The target was the valyl-tRNA synthetase tRNA-binding arm domain-containing protein from Thalassolituus.

Target sequence: MVGTIDNAQTSLTEQMEQIETDIHRISNKLNNDGFMSKAPAAFVEKERDKLTALKKEQAKVKAQLNAADK

Starting binder sequence: SMSIAEIMDELIEIKKESPELRDLISAVKVIVEDALHTPEEQEEAIKFLKAFKEEVKKDGSEESKKLAKLLETLQELIEEQLEEHKEEEEEENN

Predicted complex (target, then binder):
């Protein structure tokens, strides 16, 4: 990787990619009928809380990326 | 020395032969796929695999015995990944 790029912008982009990946994986779990049928309710609720937190972080990183782009 | 991918292929075959295990196998698949990404998910996956293994052992069928062994192997692979992650954190903090 060439090291002359703005590291703050690259770090935010990497954070967004990780957040989007995590959202996708958790959403797949919550959309899986087997998981929803077999997982304890407390675990399902924990996954929902994780998804909510990730969506909040996604919005924050997106706003930071928009500010850096200006 | 089965890989996670080889175990998933075996689970698909068990699901075809034993439709009553479909929901459990589907749950295992998504739990294991998620566990490949964070230590917290690895710890949760280990808990689920232990519980599922015990539930499957109650059935006693040949398919259930095969499934229980696959769940144990998955648990061991995930435990190895979790232990590797803890070693990496200790090195970074030292």
């Amino acid at each position: 990787m060439v090291g002359t790029i703005d590291n703050a912008q690259t770090s935010l982009t990497e954070q967004m990619e990780q957040i989007e990946t995590d959202i996708h994986r958790i959403s797949n779990k919550l959309n899986n009928d087997g998981f929803m049928s077999k997982a304890p309710a407390a675990f399902v609720e924990k996954e929902r809380d994780k998804l909510t937190a990730l969506k909040k972080e996604q919005a924050k990183v997106k706003a930071q990326l928009n500010a850096a782009d200006k | 020395s089965m890989s996670i991918a080889e175990i998933m292929d075996e689970l698909i075959e068990i699901k075809k032969e034993s439709p009553e295990l479909r929901d459990l196998i589907s749950a295992v698949k998504v739990i294991v796929e998620d566990a490949l990404h964070t230590p917290e998910e690895q710890e949760e996956a280990i808990k689920f695999l232990k519980a599922f293994k015990e539930e499957v052992k109650k059935d006693g069928s040949e398919e259930s015995k095969k499934l229980a062994k696959l769940l144990e192997t998955l648990q061991e692979l995930i435990e190895e990944q979790l232990e590797e992650h803890k070693e990496e954190e200790e090195e970074e903090n030292n």

All structures and binding outcomes below came from computational prediction of the interface, and none was measured.

Mutant 1 carried S26N, E33Q and D34Y and was predicted to bind the target worse than the parent sequence (the best design so far, here the starting binder). Binder D34, on helix 2, had formed salt bridges with target R25 and K29, whereas S26 only grazed the target and E33 made no steady contact. The mutant could not be placed confidently on the target. Losing the carboxylate beside two basic residues was a plausible cause, although the edits were not separated.

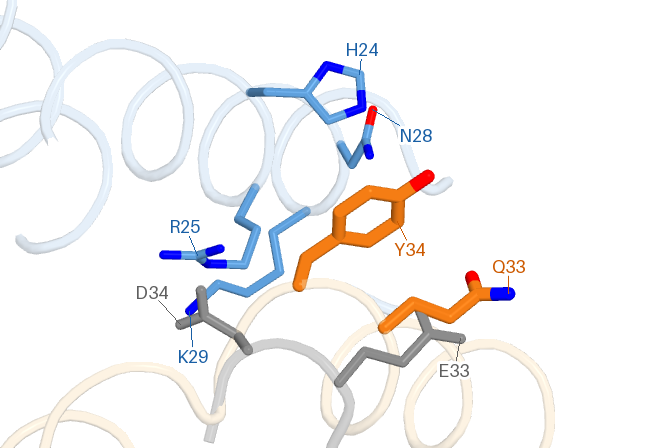
D34Y and E33Q laid onto the parent pose near target R25, N28 and K29, with old side chains in gray, new ones in orange and target residues in blue. Dashes in these pictures mark polar contacts in a single prediction; the text follows the consensus of the predictions, so the two can differ.

Mutant 2, with L24K and V30K, was annotated as probably a worse binder. On binder helix 2, L24 had rested against target K38, and V30 against target K29, N32 and F35. No reliable pose emerged. Each edit put a positive charge next to a target lysine, so repulsion may have compounded the loss of nonpolar packing.

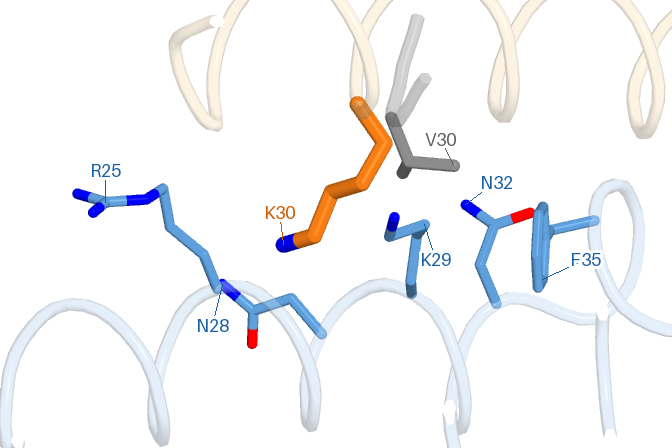
V30K laid onto the parent pose near target K29, N32 and F35.

Checked in silico, mutant 3 (D23Y, A27N and D34T) looked like a downgrade. Binder D23 had lain against target G34 and K38, and A27 against target G34 and F35. The binding mode became uncertain. Asparagine may have crowded the space that alanine filled, and threonine, like tyrosine before it, could not replace the salt bridges of binder D34.

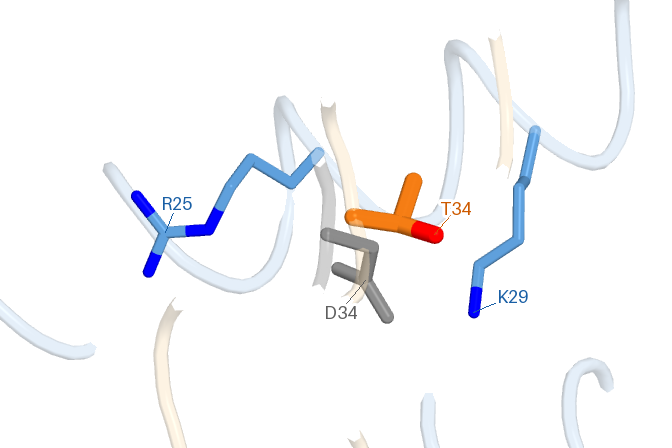
D34T laid onto the parent pose near target R25 and K29.

With D23T and F48Y, mutant 4 appeared in the prediction to bind about as tightly as the parent sequence. Binder T23 kept the contacts with target G34 and K38. On binder helix 3, F48 had packed against target A39, P40 and F43; tyrosine instead met F35 and F43 and hydrogen-bonded to E47. Binder S26, K47 and A51 gained contacts, while D34 lost its packing against target K29. The changes may have offset one another, and neither edit was kept.

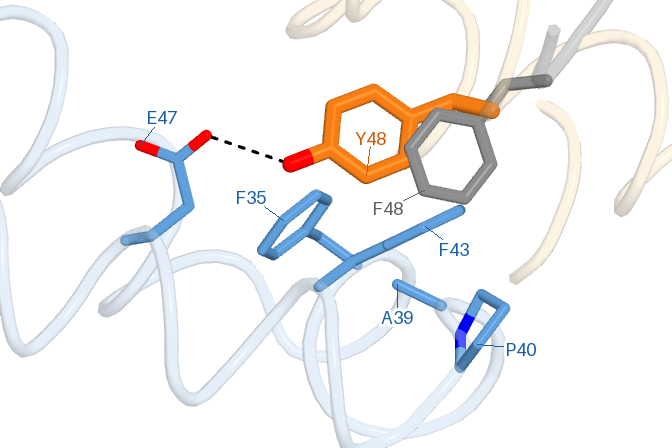
F48Y with target F35, A39, P40, F43 and E47.

Under D23G alone, in mutant 5, the interface was predicted to become weaker, and no confident pose was found. Glycine removed the side chain that had touched target G34 and K38, and its flexibility may also have loosened binder helix 2. Since threonine had been tolerated here in mutant 4, having a side chain seemed to matter more than having a charge.

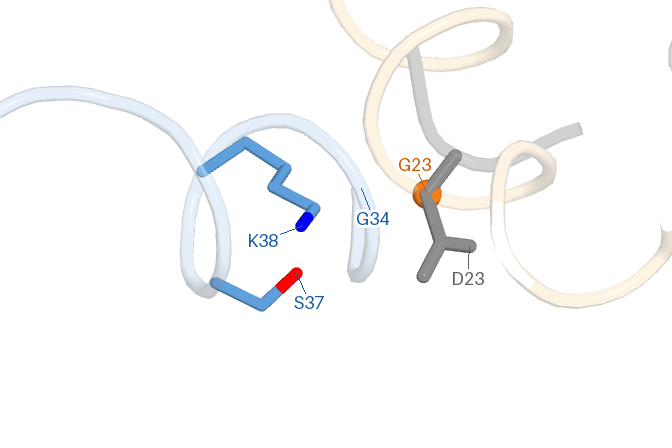
D23G with target G34, S37 and K38.

When D23G was combined with E44Q in mutant 6, the binder was expected to bind worse than the parent sequence. Binder E44, on helix 3, had packed against target F43 and formed a salt bridge with target K46, which neutral glutamine could not do. The pose was again unresolved, but D23G had that effect by itself, so the cost of E44Q remained unknown.

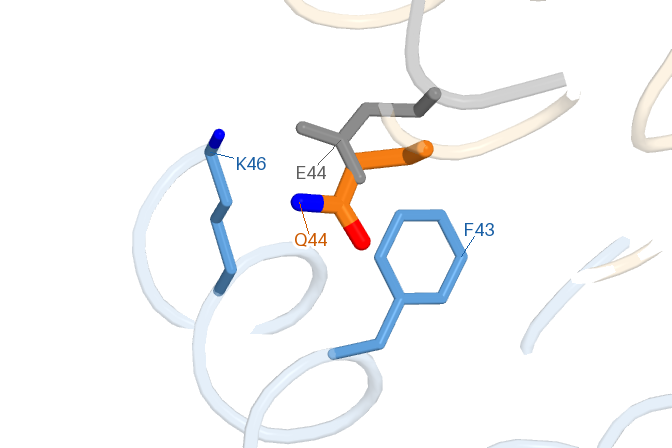
E44Q with target F43 and K46.

Mutant 7, carrying A27Q and E41D, was marked as a probable loss in binding and gave no dependable pose. Binder A27 sat against target G34, where the absence of a side chain allows a close approach, and glutamine was perhaps too long to fit. Binder E41, on helix 3, had bridged to target K29 and K50, which the shorter aspartate may have struggled to reach.

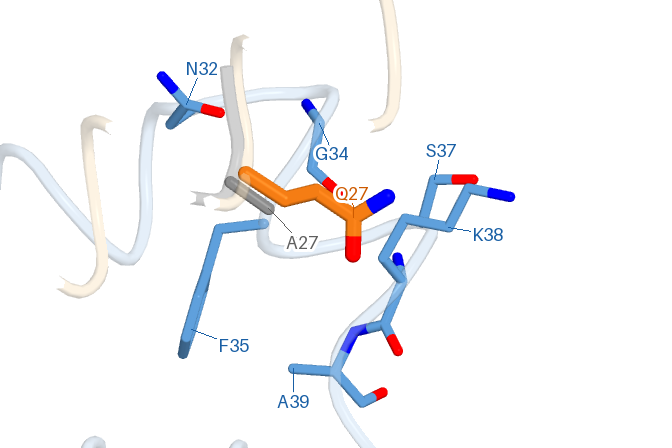
A27Q laid onto the parent pose near target G34, F35 and K38.

An in silico check of mutant 8, with A27T and H37F, suggested a poorer binder. Binder H37, at the end of helix 2, had leaned on target R25, and A27 on target G34 and F35. The complex could not be modelled with confidence. Even threonine may have been too bulky at position 27, and its branching suits a helix less than alanine does, but a contribution from H37F could not be excluded.

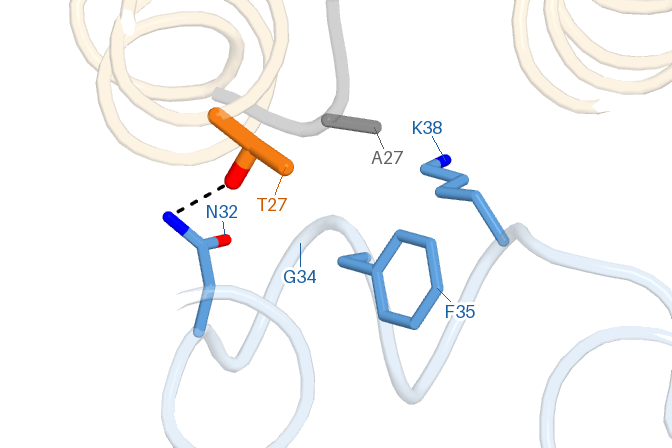
A27T with target N32, G34, F35 and K38.

With F48L, mutant 9 appeared to bind more tightly in the model and became the parent sequence. Leucine retained the packing against target P40 and F43 but gave up A39. Elsewhere, binder S26 gained a hydrogen bond to target N32, binder E44 packed against target K46, and binder K47 against target F43. The gain belonged to this single edit, and the smaller, still hydrophobic side chain may have let its neighbours settle closer to the target.

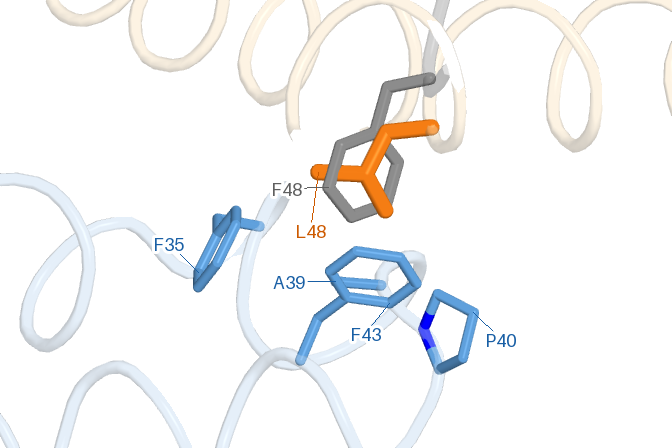
F48L with target F35, A39, P40 and F43.

Under H37Y and E44D, in mutant 10, the computed interface became stronger, and both edits were carried forward. Binder Y37 made no steady target contact, but the adjacent loop residue T38 now packed against and hydrogen-bonded to target R25, which H37 had previously touched. Binder D44 preserved the salt bridge with target K46 and the contact with F43, although it no longer packed against K46. The new hold on R25 may have explained the improvement, which could not be assigned to either edit alone.

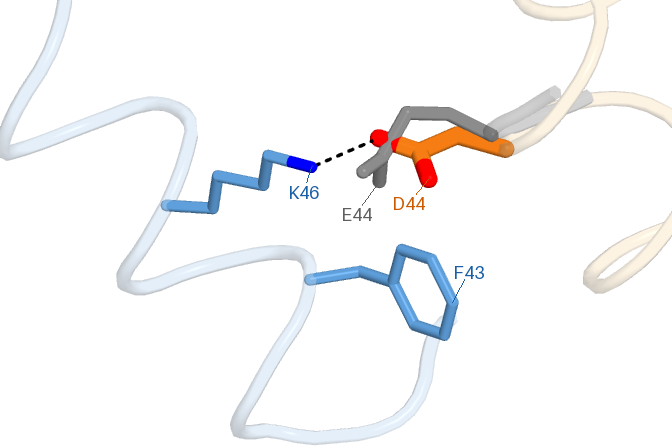
E44D with target F43 and K46.

If given D23Y and D44Q, as in mutant 11, the binder was predicted to bind less well. Binder Y23 added target D33 to the existing contacts with G34 and K38. Binder Q44 stayed on target F43 but exchanged the K46 salt bridge for hydrogen bonds to target K29 and E47, and binder T38 lost its hold on target R25. The added contacts apparently did not compensate for these losses.

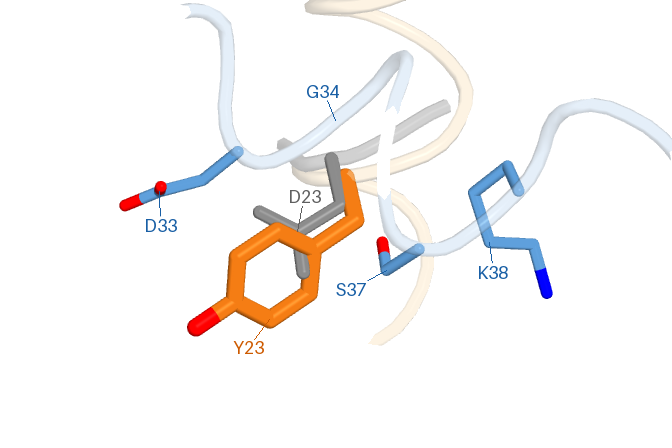
D23Y with target D33, G34, S37 and K38.

Mutant 12 (S26Q, I31V and D44V) was annotated as probably a far worse binder. Binder Q26 only brushed target N32, where serine had made a hydrogen bond. Binder V31 still touched target F35, and V44 still touched target F43 but could not pair with K46. The pose shifted: binder E40 took over the K46 salt bridge, and Y37 and E41 gained packing, while D23 and L24 came away from target K38. Removing two polar anchors may have let the binder slide.

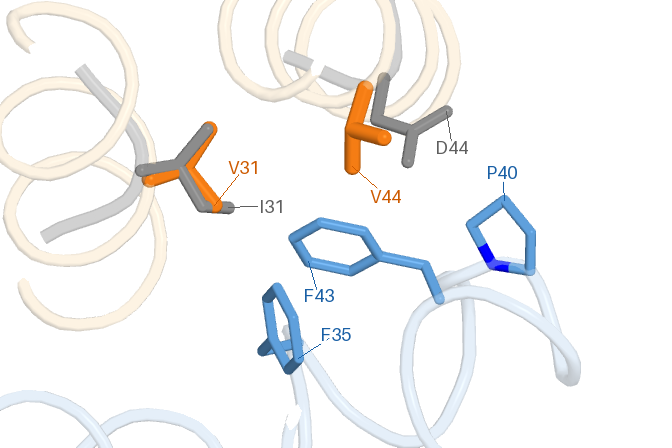
D44V and I31V near target F35, P40 and F43, with the parent binder laid onto the new pose.

Checked in silico, mutant 13 (L24M, A27M and K47E) looked like a large downgrade, with no trustworthy pose. Binder L24 had contacted target K38, binder A27 target G34 and F35, and binder K47 target F43. Methionine was another enlargement at position 27, consistent with crowding there. The charge reversal at binder position 47 might also have been unfavorable near the acidic target E47.

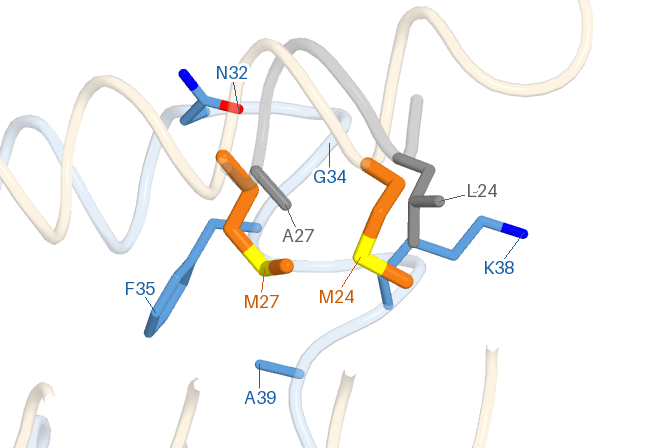
A27M and L24M with target G34, F35 and K38.

With S26A, D44E and L48I, mutant 14 appeared in the prediction to bind much less tightly. Binder A26 could not hydrogen-bond to target N32. Binder E44 kept the salt bridge with target K46, but left F43 and brought its charge close to target E47. Binder I48 touched only target F43, whereas leucine in the parent sequence also reached A39 and P40. Binder D34 and T38 lost their packing against target R25, and T38 its hydrogen bond, although Y37 gained a contact there. Three chemically modest edits thus seemed to disturb several parts of the interface together.

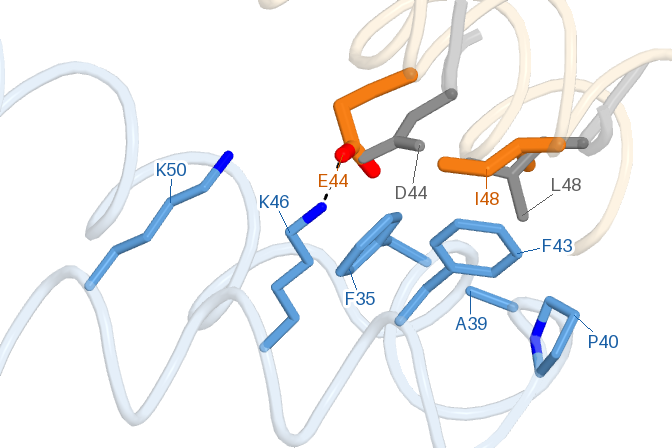
D44E and L48I with target A39, P40, F43 and K46.

Under V30I, A51I and Q81L, in mutant 15, the interface was predicted to strengthen, and all three edits entered the parent sequence. Binder I30 packed against target N28, K29 and N32, as valine had, but no longer against F35. On helix 3, binder I51 reached target P40, with which alanine had made no steady contact. Binder position 81, on helix 4, had no steady target contact before or after. The added nonpolar packing on P40 was the most visible explanation, though no mutant isolated it.

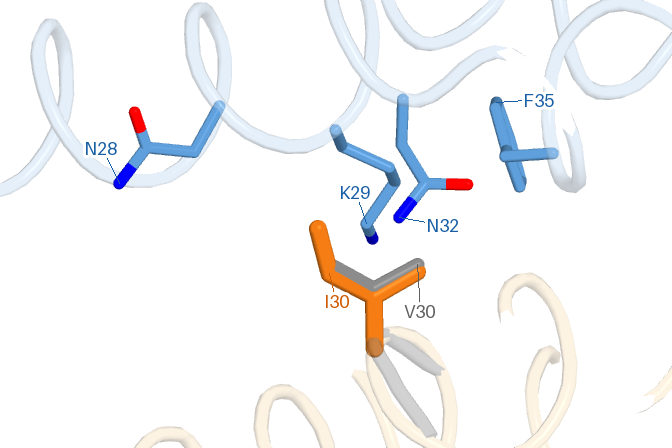
V30I with target N28, K29, N32 and F35.

When L24I, I30T and L48V were made in mutant 16, the binder was expected to bind far worse. Binder I24 still met target K38, and V48 touched target P40 and F43. Binder T30 kept target K29 and picked up F35 but lost N28 and N32, while binder A27 lost target G34. The contact changes accounted only partly for so large a drop. Replacing helix-favoring leucines with β-branched residues, and making position 30 smaller and polar, may have impaired the fit.

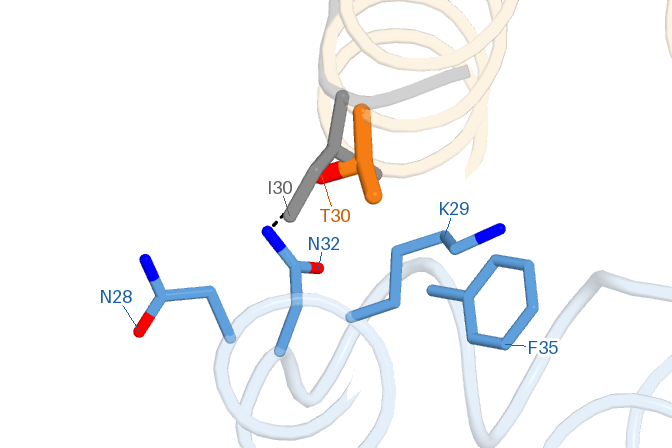
I30T with target N28, K29, N32 and F35.

Mutant 17, with E40D and E55Q, was marked as probably a neutral change for binding and was not kept. Neither helix 3 position contacted the target steadily in the parent sequence, although binder E55 had formed a salt bridge with target K38 in the starting design. Binder D40 remained out of contact, and Q55 merely grazed target K38. Binder Y37 gained a hydrogen bond to target Q18, while binder T38 lost its packing against target R25. Both edited positions seemed peripheral.

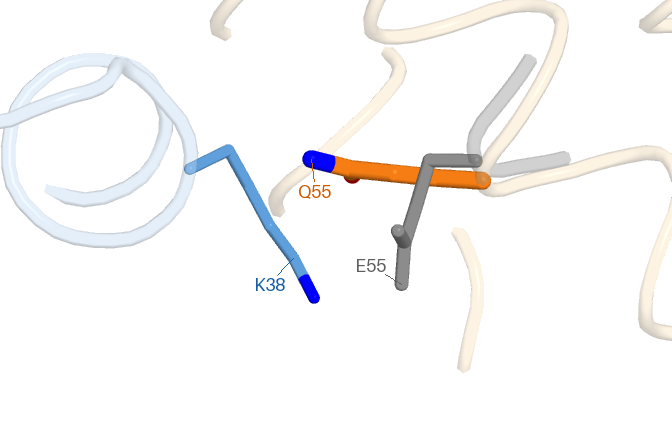
E55Q with target K38.

The best design overall was mutant 15, which combined V30I, H37Y, E44D, F48L, A51I and Q81L. It had a confidently modelled interface and was predicted to bind far better than the starting design.

Final binder sequence: SMSIAEIMDELIEIKKESPELRDLISAVKIIVEDALYTPEEQEDAIKLLKIFKEEVKKDGSEESKKLAKLLETLQELIEELLEEHKEEEEEENN

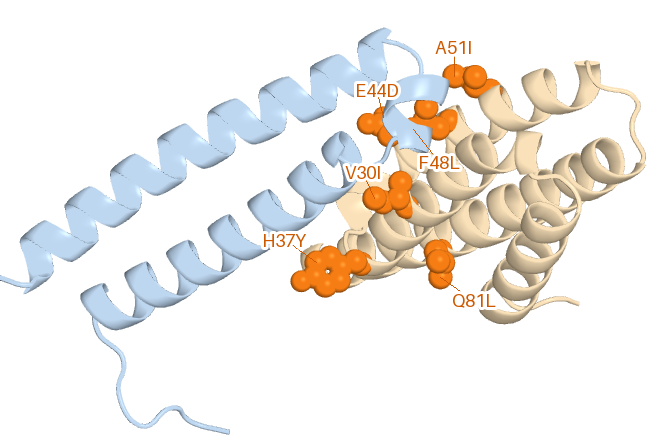
The final complex, with the target in pale blue, the binder in pale orange and side chains that differ from the start as orange spheres.

Overall, the predictions favored a binder whose helices 2 and 3 combined close nonpolar packing with acidic partners for the target's basic residues. On helix 2, they favored a small alanine at 27 against target G34 and F35, aliphatic residues at 24, 30 and 31 against target K38, K29 and F35, and a serine at 26 to hydrogen-bond with target N32. On helix 3, they favored leucine over phenylalanine at 48, against target F43, with isoleucine at 51 on target P40 and the unedited F52 on target K38 and A39. The favored salt bridges joined binder D34 to target R25 and K29, binder E41 to target R25 and K50, and binder D44 to target K46, with binder T38 adding a hydrogen bond to R25.

The predictions disfavored glycine at binder position 23. They also disfavored mutants with larger residues at 27, lysines at 24 and 30, no negative charge at 34 or 44, no serine at 26, or β-branched residues at 48, although these edits were only tested in combinations and their individual costs remained inferences.